# Editing an antibody Fv against a doublecortin domain

The site on the doublecortin domain of mouse doublecortin domain-containing protein 2C posed a problem of mixed chemistry. A glutamate-rich helix led into a loop bearing proline and phenylalanine, with arginines nearby. A binder had to cover the nonpolar rings while accommodating charges of both signs, which are costly to remove from water.

Target sequence: KTILVYRNGDQFYVGRKFVFSRRRVANFEALLEQLTEQVEVPFGVRRLYTPTRGHPVLGLDALQTGGKYVAAGRERFKKLDYI

Starting Fv: VH: QVQLVQSGAEVKKPGASVKVSCKAFGYSFTIREAHWVRQAPGQGLEWVGWILPNSGMTNYAQKFQGRVTMTRDTSISTAYMELSRLRSDDTAVYYCARPQYKIETPAIWGQGTMVTVSS VL: DIQMTQSPSSVSASVGDRVTIACRASESIEDDQNWYQQRPGKAPQLLIYADGKLLSGVPSRFSGSGSGTDFTLTINSLQPEDFATYYCQQVSSLSLTFGGGTKLEIK

A model of the two together, with the target as the first chain:
């Protein structure tokens, strides 16, 4: 699967392409660990949100190829024009 | 094998500035934050702030706002902390510290840099 | 900012004793309370992270427990190398906060 990942609170962040498979990423926690090493979020990526409404993404099954998501740490989702 | 190496001890007069460096070895300079923590002699640990190496974004403890500046040079895997308008109660060991893979809190610490401020 | 209140400030104990150190946060926190050990003249060392996980290489006699606002570090069967200062710490939204420390001294 391929997704675009933005940084919460940063409307100028260019979405980063992240490519993963279930063979390399066993669960959602493992995805967040890999995102932590690619998306600059203080204290690491802990949450993913939908970009417009800010609904939490709770598992790998909620992710769609070509989907756009906002990565956040401990802070709340900030509604911005990410796309 | 991952190591943070800090610059040497400094002696400064009140009103001066000090700039401490922290160089990372054993892995590429990552996007994870670099923290600075100080400890006055005989006292506890005090968080000064962090810097994100890629963007340069910082967050400072309120006590240090206006006096501390954190910077980095990613080409040499080095973070910096500069503290201005020094006073005697800034005498402390200044540590840099960074998280490691799968650990969100500082886990890798530099050896510390003693900064002494005396007239 | 969250305040971390650590008690006791010091404790005297003998090798083989069990010691419990308490830490209280001023507001409820998620599972990101951590414990550090600092030996004299050395940098702090992470012992326990993410609400009770031992860092690799830390002896099993160390344990962390608690949730919400109240956390404890327990050391079972103290060894000579355990005499040090212990700090609780947590990660807030954008900052770190340390407790005041507990000095563990040999009796």
């Amino acid at each position: 699967k391929t997704i675009l990942v933005y940084r919460n609170g940063d409307q100028f962040y260019v979405g980063r392409k992240f490519v993963f498979s279930r063979r390399r990423v066993a669960n959602f926690e493992a995805l967040l660990e890999q995102l932590t090493e690619q998306v600059e979020v203080p204290f690491g990526v802990r949450r993913l949100y939908t970009p417009t409404r800010g609904h939490p993404v709770l598992g790998l099954d909620a992710l769609q190829t070509g989907g756009k998501y906002v990565a956040a740490g401990r802070e709340r989702f900030k509604k911005l024009d990410y796309i | 094998q991952v190591q943070l190496v800090q610059s040497g001890a400094e002696v400064k007069k009140p009103g001066a500035s000090v700039k401490v460096s922290c160089k990372a070895f054993g892995y590429s300079f990552t996007i994870r934050e670099a923290h600075w923590v100080r400890q006055a002699p005989g006292q506890g640990l005090e968080w000064v702030g962090w810097i994100l190496p890629n963007s340069g974004m910082t967050n400072y403890a309120q006590k240090f706002q206006g006096r501390v500046t954190m910077t980095r040079d990613t080409s040499i895997s080095t973070a910096y902390m500069e503290l201005s308008r020094l006073r005697s109660d800034d005498t402390a060991v200044y540590y840099c510290a960074r998280p490691q893979y799968k650990i969100e809190t500082p886990a890798i610490w530099g050896q510390g840099t003693m900064v002494t401020v005396s007239s | 900012d969250i305040q971390m209140t650590q008690s006791p400030s010091s404790v005297s104990a003998s090798v083989g004793d069990r010691v419990t150190i308490a830490c209280r946060a001023s507001e409820s926190i998620e599972d990101d309370q951590n414990w550090y050990q600092q030996r004299p003249g050395k940098a702090p060392q992470l012992l326990i992270y993410a609400d009770g996980k031992l860092l690799s290489g830390v002896p099993s006699r160390f344990s962390g427990s608690g949730s919400g606002t109240d956390f404890t570090l327990t050391i079972n069967s103290l060894q000579p190398e355990d005499f040090a200062t212990y700090y609780c710490q947590q990660v807030s939204s954008l900052s770190l906060t340390f407790g005041g420390g507990t000095k563990l001294e040999i009796k």

All structures and binding effects here came from computation, not experiment. Residues are numbered sequentially along each chain, not by an antibody scheme. Each round edited the incumbent, the best design so far.

## Round 1

Heavy p.Arg32Tyr sharply decreased predicted affinity. The arginine had rested against target Thr36 and formed a salt bridge with target Glu37, which neutral tyrosine cannot do. The variant could not be placed reliably, so blaming the lost charge is an inference.

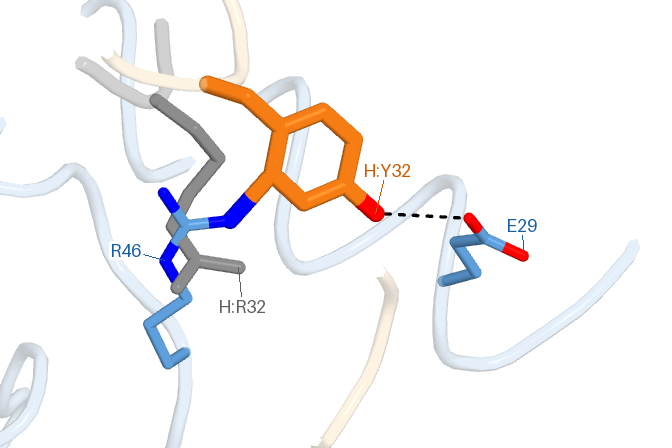
Heavy p.Arg32Tyr near target Glu29 and Arg46 (blue), with the old binder overlaid on the new pose, the old side chain gray and the new orange. In every panel, a dashed line is a polar contact in that particular model; a bond that most other predictions lack is treated as absent in the text.

## Round 2

Heavy p.Glu104Arg was predicted to boost binding greatly, giving a new incumbent. In CDR-H3, the glutamate had paired with target Arg46. Arginine instead hydrogen-bonded to the backbone of target Phe43 and Val45 and lay against target Phe43 and Arg46. Its guanidinium group can donate hydrogen bonds to backbone carbonyls, which plausibly outweighed both the lost salt bridge and the nearby positive charge.

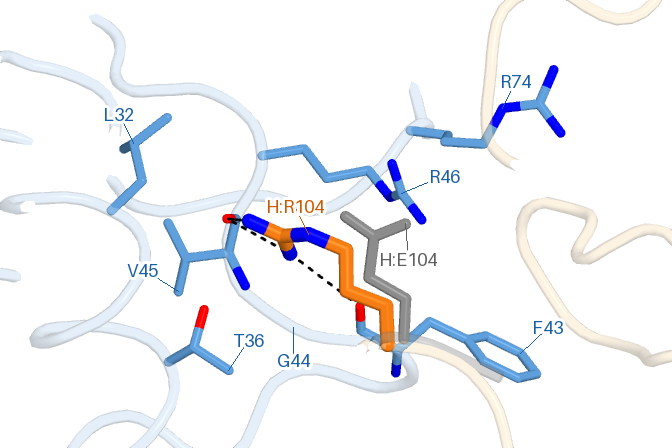
Heavy p.Glu104Arg with target Phe43, Gly44, Val45 and Arg46.

## Round 3

Light p.Ser93Tyr left predicted affinity essentially unchanged and was not kept. The CDR-L3 serine had only grazed target Phe43, and the larger tyrosine found no lasting partner.

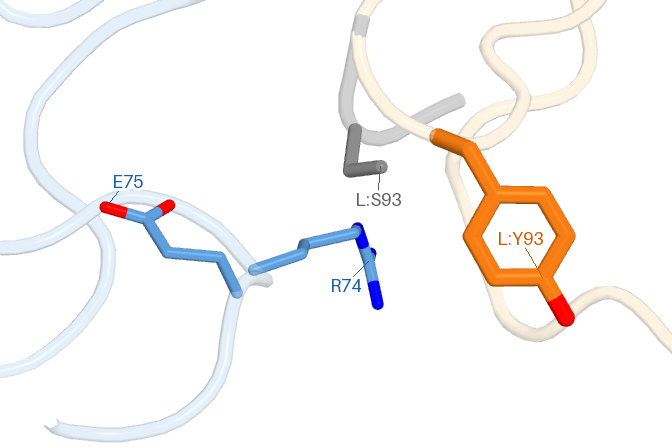
Light p.Ser93Tyr with target Arg74 and Glu75.

## Round 4

With heavy p.Ile31Asn, predicted affinity decreased. The CDR-H1 isoleucine had covered target Glu37 through Glu40. Asparagine reached only target Glu37 and Gln38, though it hydrogen-bonded to their backbone. Those bonds apparently did not repay the reduced coverage and the contacts lost elsewhere.

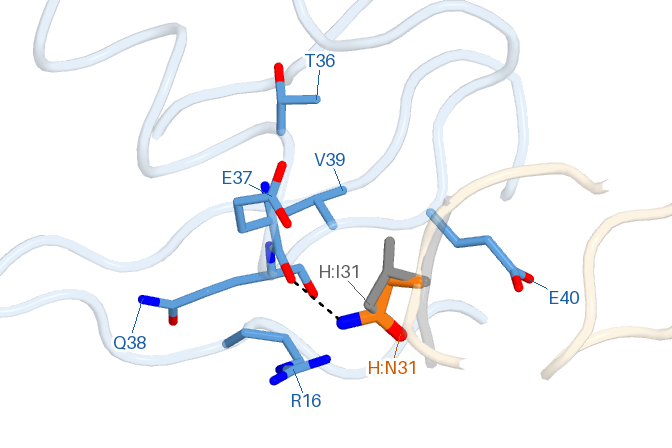
Heavy p.Ile31Asn with target Glu37, Gln38, Val39 and Glu40.

## Round 5

Heavy p.Lys102Arg was predicted to diminish binding. Arginine kept lysine's contact with target Glu33 and added a salt bridge to it, but heavy Arg104 lost its hydrogen bond to the target Phe43 backbone. The local gain may have come at its neighbor's expense.

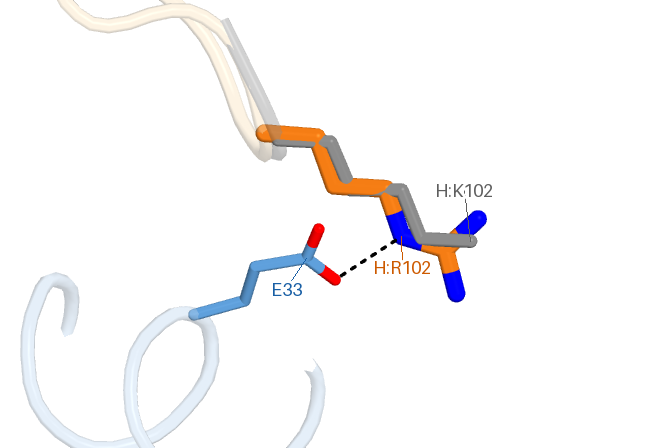
Heavy p.Lys102Arg with target Glu33.

## Round 6

Predicted affinity decreased steeply with heavy p.Glu33Ile. The glutamate had hydrogen-bonded to the backbone of target Phe43, which a hydrocarbon side chain cannot do. That loss was a likely cause, although no trustworthy pose emerged to confirm it.

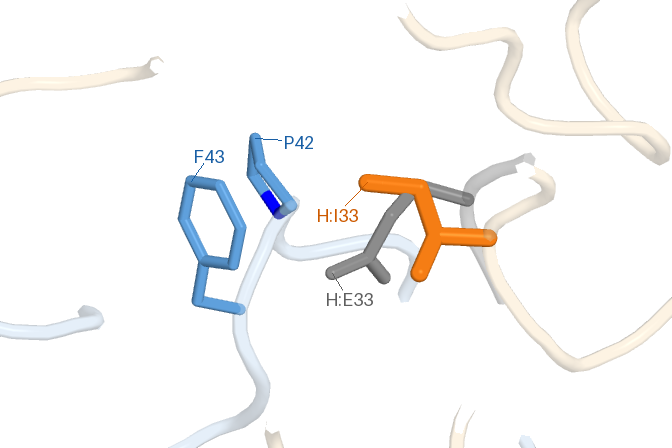
Heavy p.Glu33Ile with target Pro42 and Phe43.

## Round 7

Heavy p.Ile31Leu + light p.Ser95Trp greatly decreased predicted affinity. The isoleucine had spanned target Glu37 through Glu40, while the serine had brushed target Phe43. Altered branching or added bulk could have spoiled the fit, but the new pose was uncertain and neither edit was tried alone.

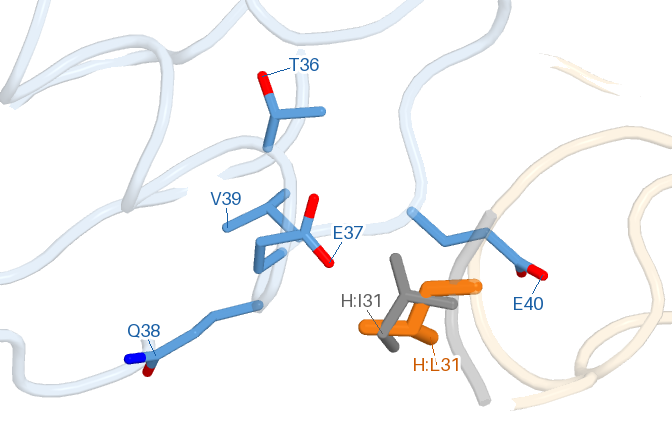
Heavy p.Ile31Leu with target Thr36 through Glu40.

## Round 8

Light p.Val91Asn + p.Ser93Tyr made little difference to predicted affinity, and the incumbent stood. Asparagine gave up most of valine's contact with target Phe43, along with a backbone hydrogen bond to target Arg74. Tyrosine settled against that arginine, perhaps compensating.

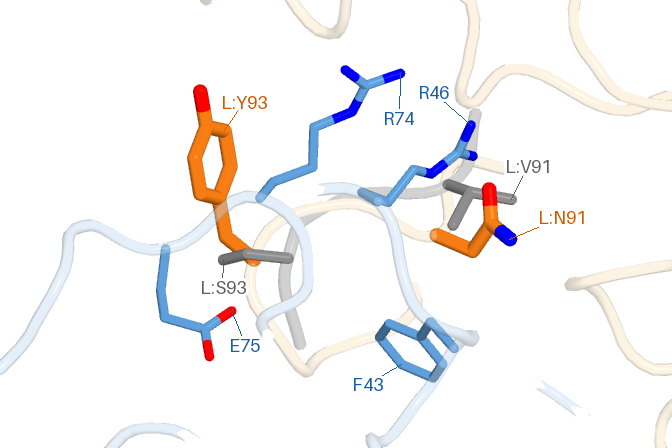
Light p.Val91Asn + p.Ser93Tyr with target Phe43, Arg46 and Arg74.

## Round 9

Light p.Asp32Trp + p.Val91Leu slightly increased predicted affinity, and both edits joined the incumbent. In CDR-L1, tryptophan exchanged aspartate's salt bridge to target Arg46 for packing against target Phe43 and Arg46. Leucine preserved valine's contact with target Phe43 and its backbone hydrogen bond to target Arg74. More nonpolar cover may have helped, but neither edit could be credited separately.

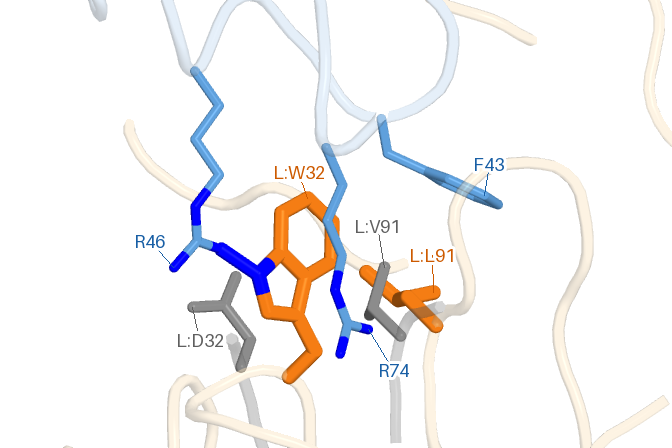
Light p.Asp32Trp + p.Val91Leu with target Phe43, Arg46 and Arg74.

## Round 10

After heavy p.Tyr101Phe, predicted affinity held steady, so tyrosine stayed. Both rings leaned on target Glu37, and phenylalanine also reached target Glu33. The hydroxyl therefore seemed dispensable.

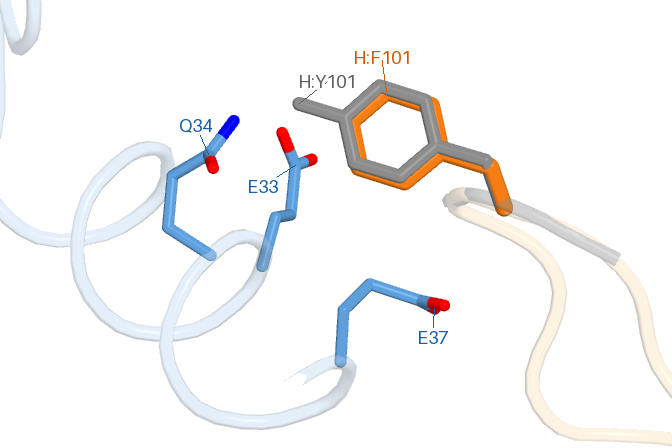
Heavy p.Tyr101Phe with target Glu33, Gln34 and Glu37.

## Round 11

Heavy p.Arg32His + p.Leu52Arg was predicted to diminish binding severely. The pair removed the arginine that bridged to target Glu37 and put a charge where leucine had lain against target Glu40 and Pro42. No dependable pose resulted. The outcome echoed round 1, though either edit could have been responsible.

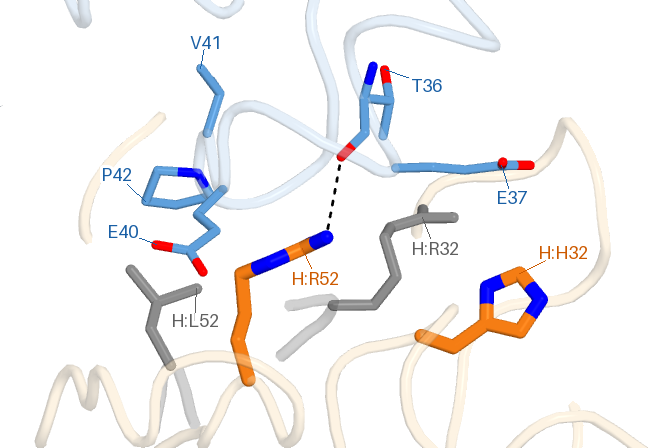
Heavy p.Arg32His + p.Leu52Arg with target Glu37, Glu40 and Pro42.

## Round 12

Light p.Ser93Tyr, now on the updated incumbent, again had no appreciable effect on predicted affinity and was dropped. Serine had skimmed target Pro42, Phe43 and Arg74, and tyrosine made only glancing contact with the latter two.

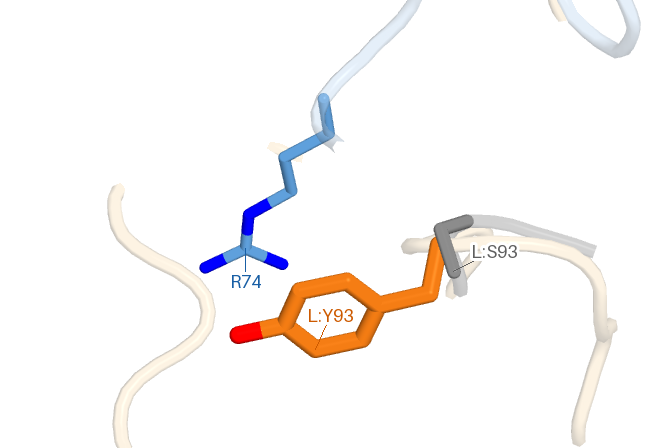
Light p.Ser93Tyr with target Arg74.

## Round 13

Heavy p.Met57Glu + light p.Ser93Tyr left predicted affinity level, and neither edit was kept. Methionine had lacked a stable partner, whereas glutamate formed a salt bridge with target Arg7. Tyrosine rested on target Arg74. Comparison with round 12 suggested that the bridge added little, perhaps because pairing charges means stripping away some of their water.

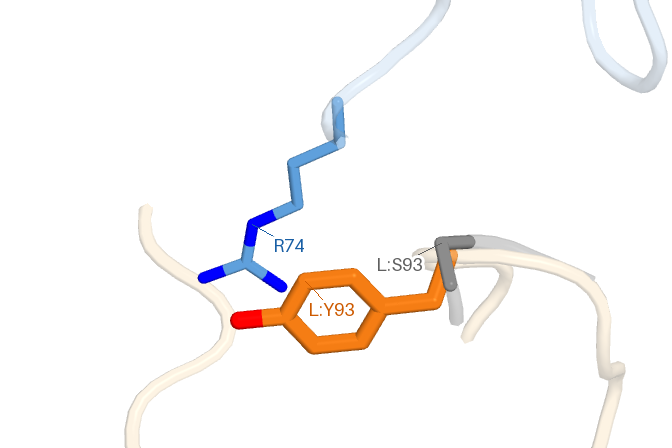
Light p.Ser93Tyr beside target Arg74.

## Round 14

Light p.Leu91Gln was predicted to leave binding much as it was, and leucine remained. Glutamine kept both the packing against target Phe43 and the backbone hydrogen bond to target Arg74. As in round 8, this position seemed to tolerate a polar side chain.

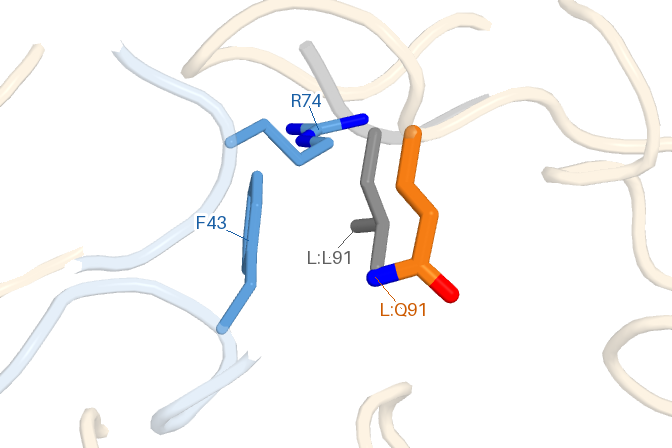
Light p.Leu91Gln with target Phe43 and Arg74.

## Round 15

Heavy p.Ile31Lys + p.Arg104Tyr brought a large decrease in predicted affinity. Lysine lost isoleucine's contact with target Gln38 and placed a positive charge near target Arg16. Tyrosine lay along target Phe43, Gly44 and Arg46 and hydrogen-bonded to target Glu33, but lacked arginine's bonds to the target backbone. Heavy Arg32 also lost its salt bridge. Either edit could have contributed.

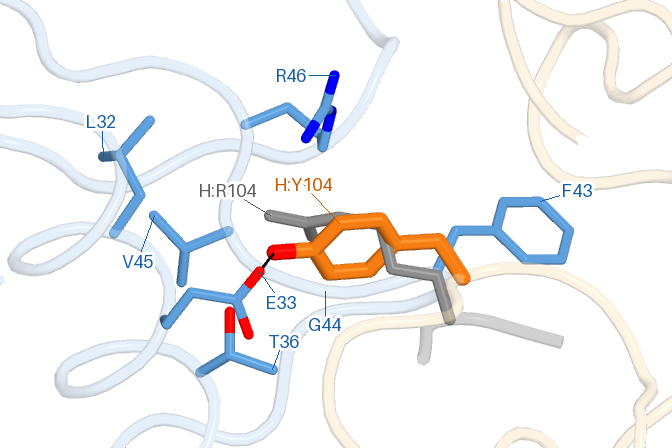
Heavy p.Arg104Tyr with target Glu33, Phe43, Gly44 and Arg46.

## Round 16

Light p.Trp32Met + p.Leu91Val was predicted to diminish binding strongly. Methionine touched target Arg74 instead of Phe43 and Arg46, and valine scarcely reached target Phe43. Heavy Glu33 and Arg104 both lost their hydrogen bonds to that phenylalanine's backbone. Since valine had served earlier alongside light Asp32, methionine was the likelier culprit, offering neither a charge nor a broad ring.

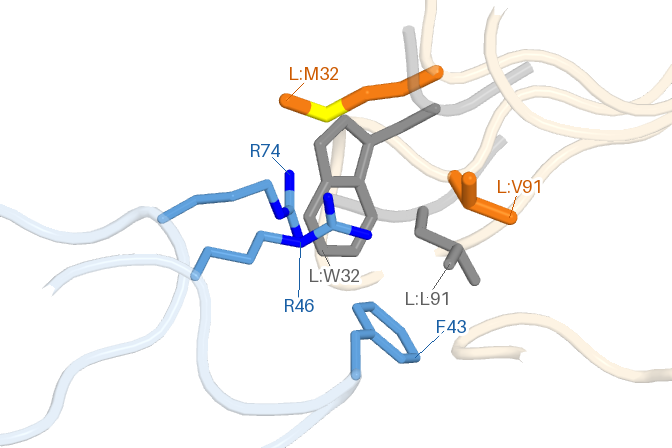
Light p.Trp32Met + p.Leu91Val with target Phe43, Arg46 and Arg74.

## Round 17

Light p.Trp32Asp + p.Gly52Asn increased predicted affinity, and both edits were carried forward. The restored aspartate traded tryptophan's packing for salt bridges with target Arg46 and Arg74, a natural match for this basic patch. Light position 52, in CDR-L2, made no persistent target contact before or after. The contacts thus explained no role for asparagine, though an indirect one remained possible.

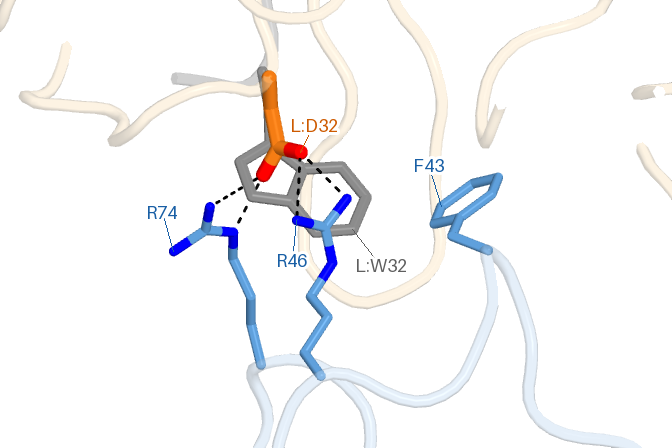
Light p.Trp32Asp with target Phe43, Arg46 and Arg74.

## Round 18

Heavy p.Met57Trp scarcely moved predicted affinity and was not adopted. Unlike methionine, tryptophan reached target Pro42. As in round 13, a new contact from this CDR-H2 position brought no clear benefit.

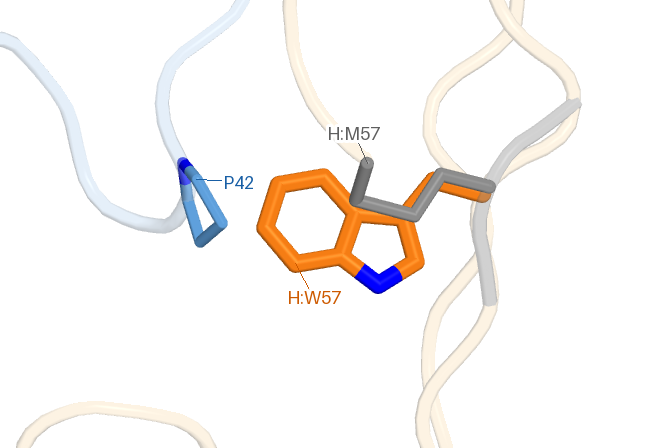
Heavy p.Met57Trp with target Pro42.

## The final design

The round 17 incumbent was the best overall. It differed from the start by heavy p.Glu104Arg and light p.Gly52Asn + p.Val91Leu. Its predicted affinity was far higher than that of the starting Fv, and its interface was modelled with moderate confidence.

Final Fv: VH: QVQLVQSGAEVKKPGASVKVSCKAFGYSFTIREAHWVRQAPGQGLEWVGWILPNSGMTNYAQKFQGRVTMTRDTSISTAYMELSRLRSDDTAVYYCARPQYKIRTPAIWGQGTMVTVSS VL: DIQMTQSPSSVSASVGDRVTIACRASESIEDDQNWYQQRPGKAPQLLIYADNKLLSGVPSRFSGSGSGTDFTLTINSLQPEDFATYYCQQLSSLSLTFGGGTKLEIK

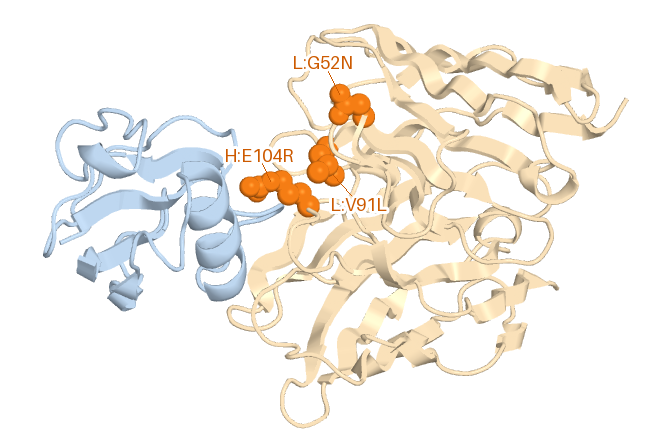
The final complex, with the target pale blue, the binder pale orange and side chains that differ from the start as orange spheres.

## What this target wants from a binder

The predictions favored gripping target Phe43 by both ring and backbone. Heavy His35, heavy Trp50 and light Leu91 packed around it, while heavy Glu33 and Arg104 supplied hydrogen bonds to its backbone. Arginine at heavy 104 was the clearest single gain, despite the like charge of target Arg46.

Along the acidic helix, they favored isoleucine at heavy 31, arginine at heavy 32 and lysine at heavy 102, with either tyrosine or phenylalanine at heavy 101. Facing target Arg46 and Arg74, aspartate at light 32 fared best in the company of light Asn52 and Leu91, though tryptophan also served.

They disfavored asparagine at heavy 31, tyrosine at heavy 32, isoleucine at heavy 33, arginine at heavy 102 and probably methionine at light 32. Extra contacts from heavy 57 or light 93 offered little, so the models pointed toward protecting the central backbone bonds and the salt bridge to target Glu37 before enlarging the interface.